# Designing a minibinder against the copper chaperone PCu(A)C

Target, PCu(A)C from Magnetovibrio sp.: MSKPERKNQIKKILFFVSLIFFVQNAAYAADIIRVGDLVLSNAWGRTSTSIKRPSAVYLQIRNTSSISDRLIMVHTPIAKRGELHSHLIENGVIKMRHLKHINIPATKVTSLKPGGLHVMLFGLNSLLKKGDKFPISLTFENAGQATVLVHIEDVGSMKLNKNKTRHAH

Starting binder, 70 residues: DEEELEKEVREFFKKNKGIKGPNEFPAAFIKDRLKHLDLSEEEVLKEMKEFLKENMDEFEAIYYELAEEQ

Here is the predicted structure of the unmutated complex.
Amino acid sequence: MSKPERKNQIKKILFFVSLIFFVQNAAYAADIIRVGDLVLSNAWGRTSTSIKRPSAVYLQIRNTSSISDRLIMVHTPIAKRGELHSHLIENGVIKMRHLKHINIPATKVTSLKPGGLHVMLFGLNSLLKKGDKFPISLTFENAGQATVLVHIEDVGSMKLNKNKTRHAH
Amino acid sequence: DEEELEKEVREFFKKNKGIKGPNEFPAAFIKDRLKHLDLSEEEVLKEMKEFLKENMDEFEAIYYELAEEQ
Repeated sequence: MSKPERKNQIKKILFFVSLIFFVQNAAYAADIIRVGDLVLSNAWGRTSTSIKRPSAVYLQIRNTSSISDRLIMVHTPIAKRGELHSHLIENGVIKMRHLKHINIPATKVTSLKPGGLHVMLFGLNSLLKKGDKFPISLTFENAGQATVLVHIEDVGSMKLNKNKTRHAH
Repeated sequence: DEEELEKEVREFFKKNKGIKGPNEFPAAFIKDRLKHLDLSEEEVLKEMKEFLKENMDEFEAIYYELAEEQ
């Protein structure tokens, strides 16, 4: 068996083992998960009215280590792909960024939250309704892979009602 | 109302398919919405900041829905 052929078989075996491990860990998806020195908690996502509309996922990541980490990949069986995104203020205007990673600074809590850092899930398999739950797998550069349970919440539609509060005196 | 605002966003996207990018589209929508007002640059930036702070998460989702349908 040639070197290239053996390497391809090893990669296939490692891929299948990784998939089996992910499926098994999905049965243990919980609201609070430790992975290495990271504590993942309060994972939730937005309702979706269309499978064509990506959904956002948020969570808290506490790094109890003196060593920084990086969130580098997300995956879930309920979507085709997950991406890491941010909203940043540039010259007073909020800008969207697609990120290759999210830094997880040592000894701090990194919050993925509305208006900031978040996961985007593209290609949903079905509509996401309030009360739905699903696993999401997070891959950290140092801590490794963990799976948390995401709870779907209703956050409402776009609004332009700031003027209503100004007229209400 | 909320449903009417989303309908306006979808209509703006249909009429302005040449505006590409998740940051360019919301800025163009807000500027178009304010174009009939005689606002200073500072006033436009204030209104844009307030609107995006309130709505950017949903605007992002709608933008990518529309863009991926192309």

The site lies mostly on target strands and loops, with histidines H85, H87 and H118, basic R46, K52 and R53, and nonpolar I94, M96, M120 and F122. The binder meets it mainly through its third helix. All structures and binding changes here are computed predictions, and none has been checked by measurement. Each variant is compared with the baseline, the best design so far.

## The histidine patch and its surroundings

What happens with E60->R, I62->R and E65->K? Predicted affinity is much lower, and the binder finds no reliable pose. In the baseline, binder E60 hydrogen-bonds to the target histidines, I62 rests on target M158, and E65 forms a salt bridge with target R53. Added positive charge probably suits this basic site poorly.

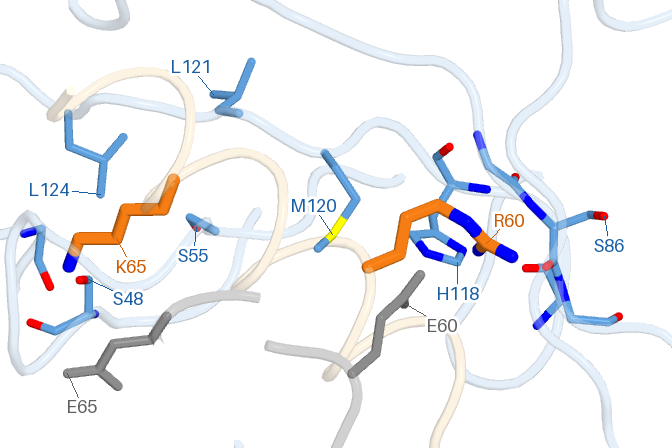
E60->R and E65->K overlaid on the baseline pose near target H85, H87 and H118, with old side chains gray, new ones orange and target residues blue. The close-ups each come from a single predicted structure, whose polar contacts are dashed; the text follows the consensus of the predictions, so the two can differ.

What about Y64->F with E65->D? The modelled interface deteriorates sharply, leaving no dependable pose. Binder Y64 loses the hydroxyl from a ring lying against target P54, H85 and F122, while the shorter D65 may struggle to reach target S50 and R53. Either could be responsible.

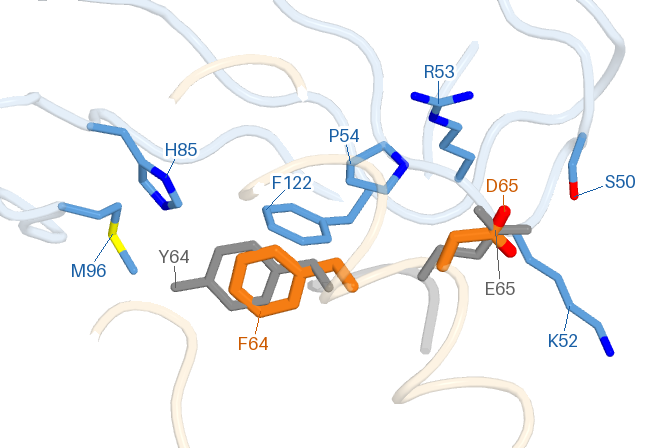
Y64->F and E65->D with target S50, R53, P54, H85 and F122.

How do E58->D and A61->I fare? The modelled interaction gets stronger, and this variant becomes the baseline. Binder D58 keeps the salt bridge to target R46 but gives up the one to R53. Where alanine touched only target R53, I61 also reaches R46 and M120. The added packing plausibly outweighs the lost pairings, which include binder E68 with target R81.

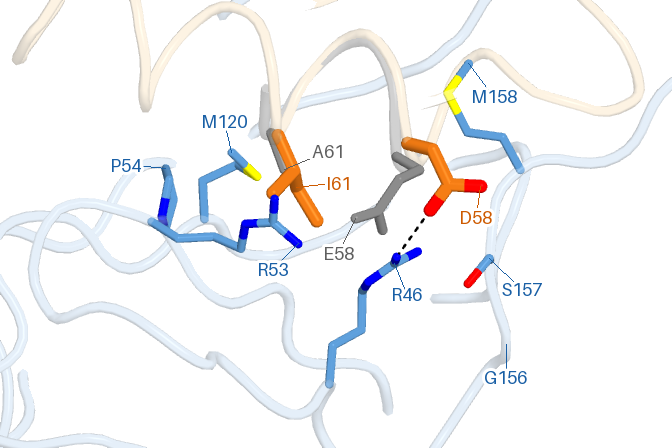
E58->D and A61->I with target R46, R53, M120 and M158.

Where do L52->M and E60->W lead? The pair is computed to be strongly unfavorable, with no trustworthy pose. Binder L52 only grazes target V93 and I94, so suspicion falls on position 60, where bulky tryptophan cannot accept hydrogen bonds as a carboxylate does.

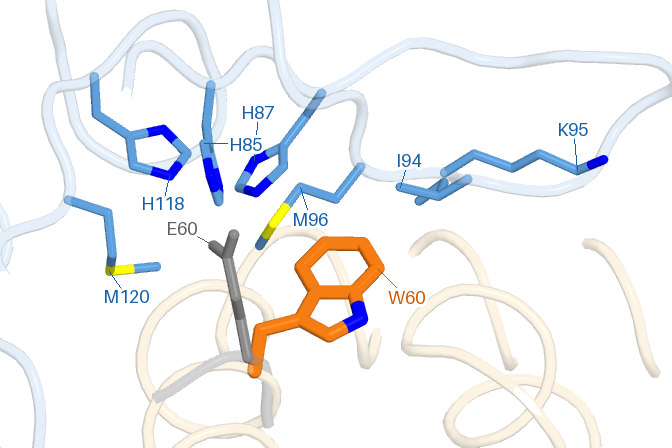
E60->W with target H85, H87, H118 and M120.

And R33->Q with I61->M? Predicted affinity is lower. Binder position 33 loses its touch on target L160, while M61 keeps target R53 and M120 but trades R46 for P54 and S55. Branched isoleucine may fit better than flexible methionine, although the mutations are not tested apart.

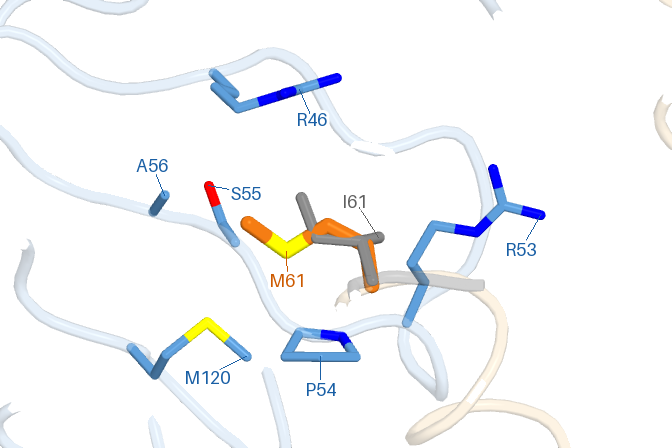
I61->M with target R46, R53, P54, S55 and M120.

## The flanks of the site

What do N55->E and Q70->Y do? Predicted affinity is about the same, so the baseline stays. Binder position 55 lets go of target M158 and the K159 backbone, and position 70 makes no lasting contact either way. The pose shifts, bringing binder P26, I30 and L45 onto target M96, I94 and I89, which may offset the losses.

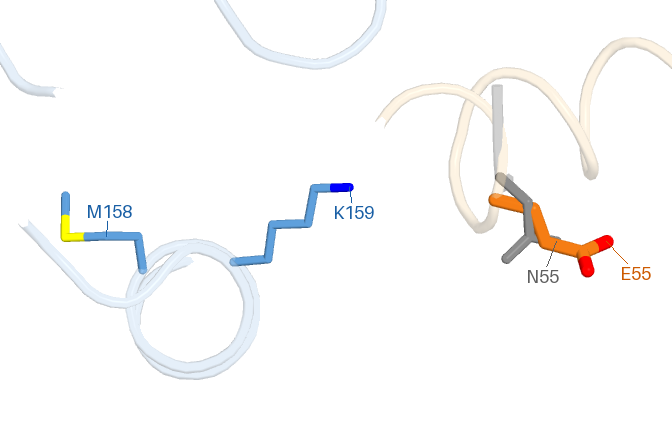
N55->E with target M158 and K159.

How about E6->M, N23->F and F51->D together? The modelled interaction gets weaker. Binder position 6 loses its salt bridge to target R53. F23 lies against target I94, abandoning asparagine's contact with K95 and hydrogen bond to the M96 backbone. Position 51 still touches target L160 in the shifted pose. The lost polar partners are a plausible cause.

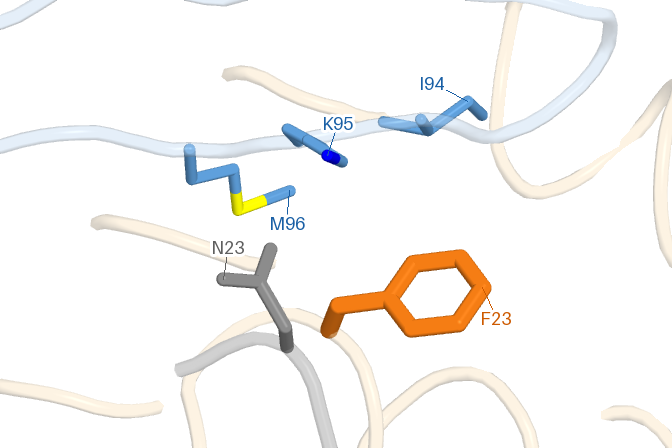
N23->F with target I94, K95 and M96.

What follows from L37->V and E50->S? The modelled interface is essentially as good as before, and neither mutation is kept. Binder position 37 has no steady target partner, and E50 only brushes target N161, so there is probably little to lose.

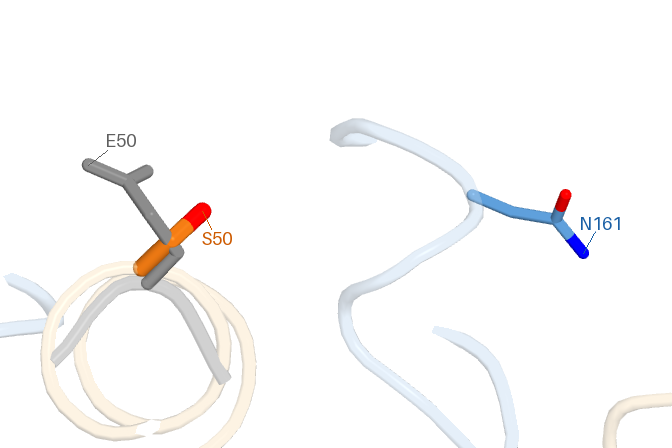
E50->S with target N161.

## Around target R53, M96 and P54

What comes of P26->L and E65->Q? The modelled interface improves, and both mutations join the baseline. Binder L26 settles on target M96, which proline did not steadily touch. Q65 replaces the salt bridge to target R53 with a hydrogen bond, suggesting that this position needs reach and polarity more than charge. The pose shifts too, pairing binder E2 with target R53 and placing binder L52 and F59 on target I94 and M96.

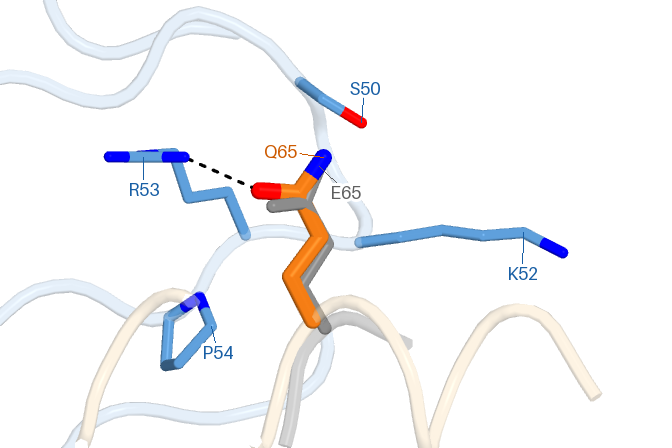
E65->Q with target S50, K52, R53 and P54.

What is the effect of P22->D, F59->Y and I62->D? Predicted affinity is far lower, and no convincing pose emerges. Binder P22 and F59 both lean on target M96, while I62 hardly meets target R53. More polar groups around the methionine may spoil a hydrophobic contact.

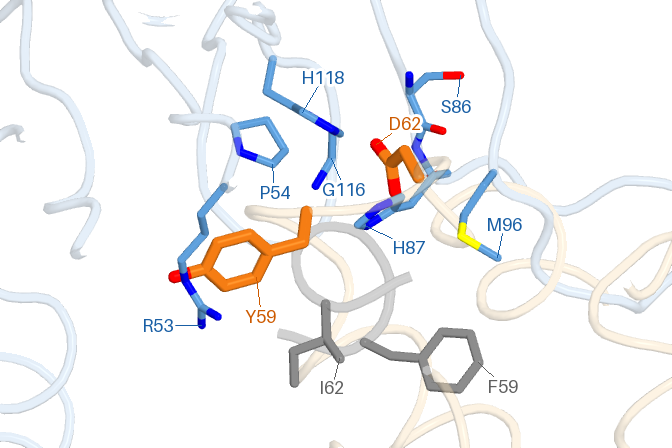
F59->Y and I62->D overlaid on the baseline pose near target R53, H87 and M96.

How does the binder respond to E2->K, N23->Y and E68->L? The combination is computed to be very unfavorable, and the pose becomes uncertain. Binder K2 reverses a charge paired with target R53, Y23 removes the amide that bonds to the target M96 backbone, and L68 takes an acid away from target K52. Any of these could contribute.

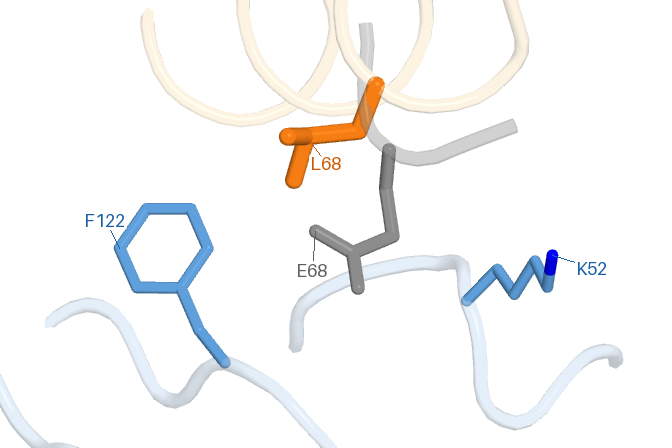
E68->L overlaid on the baseline pose near target K52 and F122.

What about Y64->V and E69->D? The modelled interaction gets much weaker. Binder V64 retains target P54 and F122 but no longer reaches H85 or M120, and D69 nearly loses touch with target K52. With the earlier phenylalanine variant, this hints that the whole tyrosine matters, though both variants carry a second mutation.

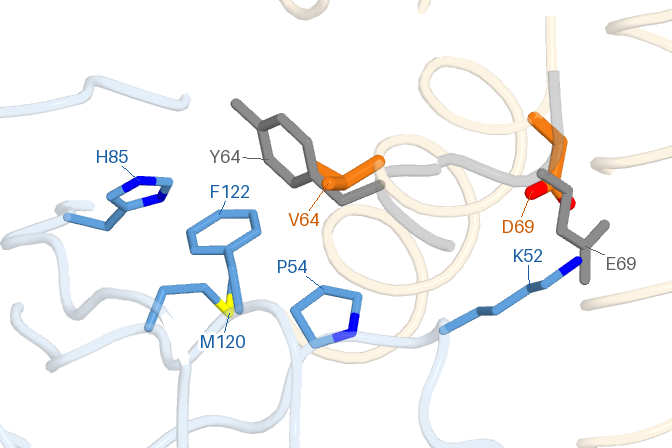
Y64->V and E69->D with target K52, P54, H85, M120 and F122.

## From target I94 to the G115 loop and outward

Where do L52->F, F59->N and E69->K take the design? The modelled interface deteriorates badly, with no well-defined pose. The baseline residues rest on target I94, M96 and K52, respectively. A rigid ring may fit poorly at binder position 52, N59 gives up hydrophobic surface, and K69 may repel the target lysine.

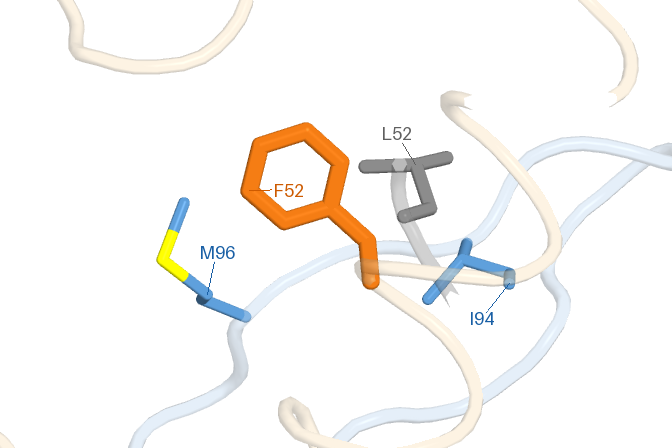
L52->F overlaid on the baseline pose near target I94 and M96.

What happens with D57->N and I61->P? Predicted affinity is much lower, and the binder cannot be placed reliably. Binder D57 touches target P114 and hydrogen-bonds to the G115 backbone, while I61 nestles among target R46, R53, P54 and M120. Proline probably disrupts this helix, so the effect of neutralizing D57 remains unclear.

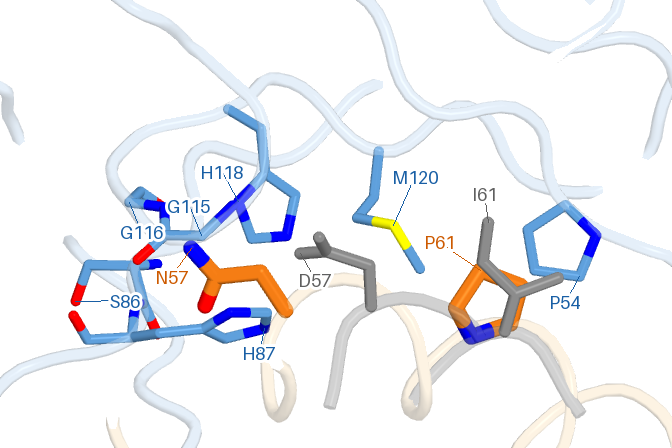
D57->N and I61->P overlaid on the baseline pose near target P54, H87, G115 and M120.

How do P22->L, M48->Q and L52->K fare? The set is computed to be favorable and becomes the baseline. Binder L22 keeps proline's contact with target M96. Q48, at a previously unengaged position, hydrogen-bonds to the backbone of target G92 and I94. Binder K52 extends beyond leucine's partner, target I94, to H87, L88 and I89, and bonds to the G115 backbone. The pose shifts, moving binder L26 onto target I94. Long side chains with donor tips seem to suit this exposed backbone, a feature the methionine and phenylalanine tried at 52 lack.

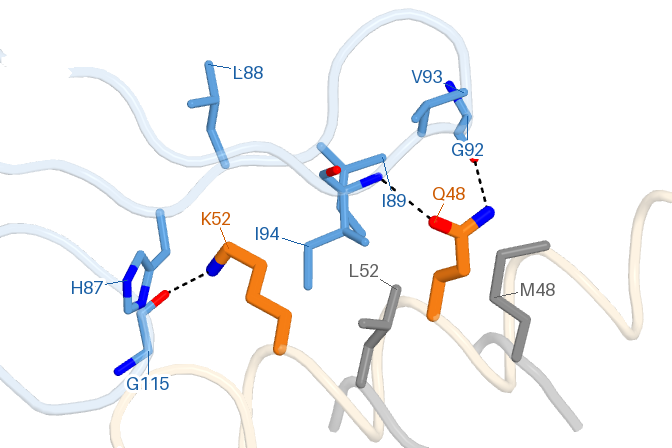
L52->K and M48->Q with target H87, I89, G92, I94 and G115.

And M56->A, L66->G and E68->A? The modelled interaction gets far weaker, and no credible pose remains. The alanines cut back binder side chains resting on target H87 and I94 (position 56) and target K52 (position 68). Binder L66 has no steady partner, but glycine there may loosen the helix.

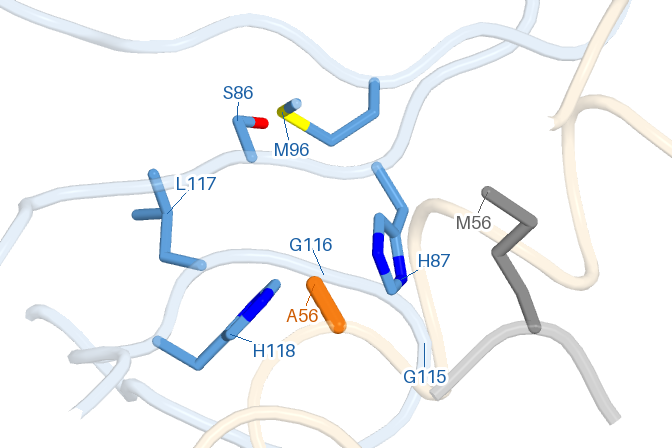
M56->A overlaid on the baseline pose near target H87, M96 and G115.

What do D1->M, F25->L and A67->K do? Predicted affinity is far lower. None of these positions holds a target contact before or after, so direct contacts do not explain it. The pose shifts and binder E2 loses its salt bridge to target R53, perhaps through altered packing within the binder.

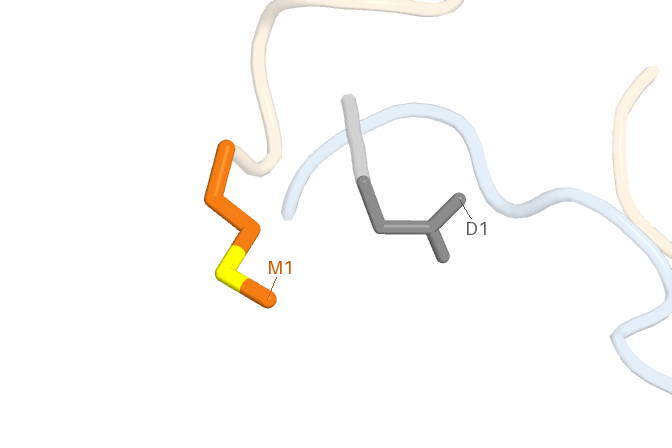
D1->M, with the old binder overlaid on the new pose and no target residue near enough to draw.

## The interface as a whole

The best design carries P22->L, P26->L, M48->Q, L52->K, E58->D, A61->I and E65->Q. Its interface is modelled with confidence, and its predicted affinity is much higher than the starting binder's.

Final sequence: DEEELEKEVREFFKKNKGIKGLNEFLAAFIKDRLKHLDLSEEEVLKEQKEFKKENMDDFEIIYYQLAEEQ

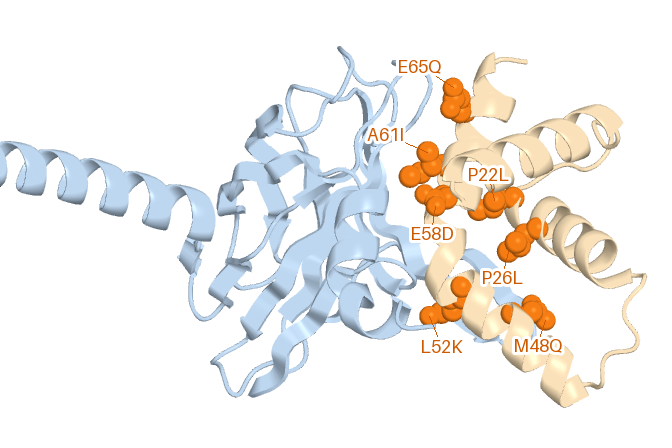
The final complex, with the target pale blue, the binder pale orange and side chains that differ from the start as orange spheres.

The predictions favor an acidic core on the binder's third helix: E60 facing the target histidines, D57 by target H87 and G115, and D58 paired with target R46. Around it, they favor branched I61 against target M120, tyrosine at 64 over target P54 and F122, and glutamine at 65 beside target R53. Binder E2 and E6 add salt bridges to that arginine.

Toward target I94 and M96, they favor nonpolar binder side chains at 22, 26 and 56, with N23, Q48 and K52 hydrogen-bonding to the target backbone.

They disfavor positive charge near target K52 and R53, replacing binder E60, shrinking binder M56 or Y64, aromatics at 23, and proline or glycine within the third helix. Since every variant combines mutations, these single-position preferences remain inferences.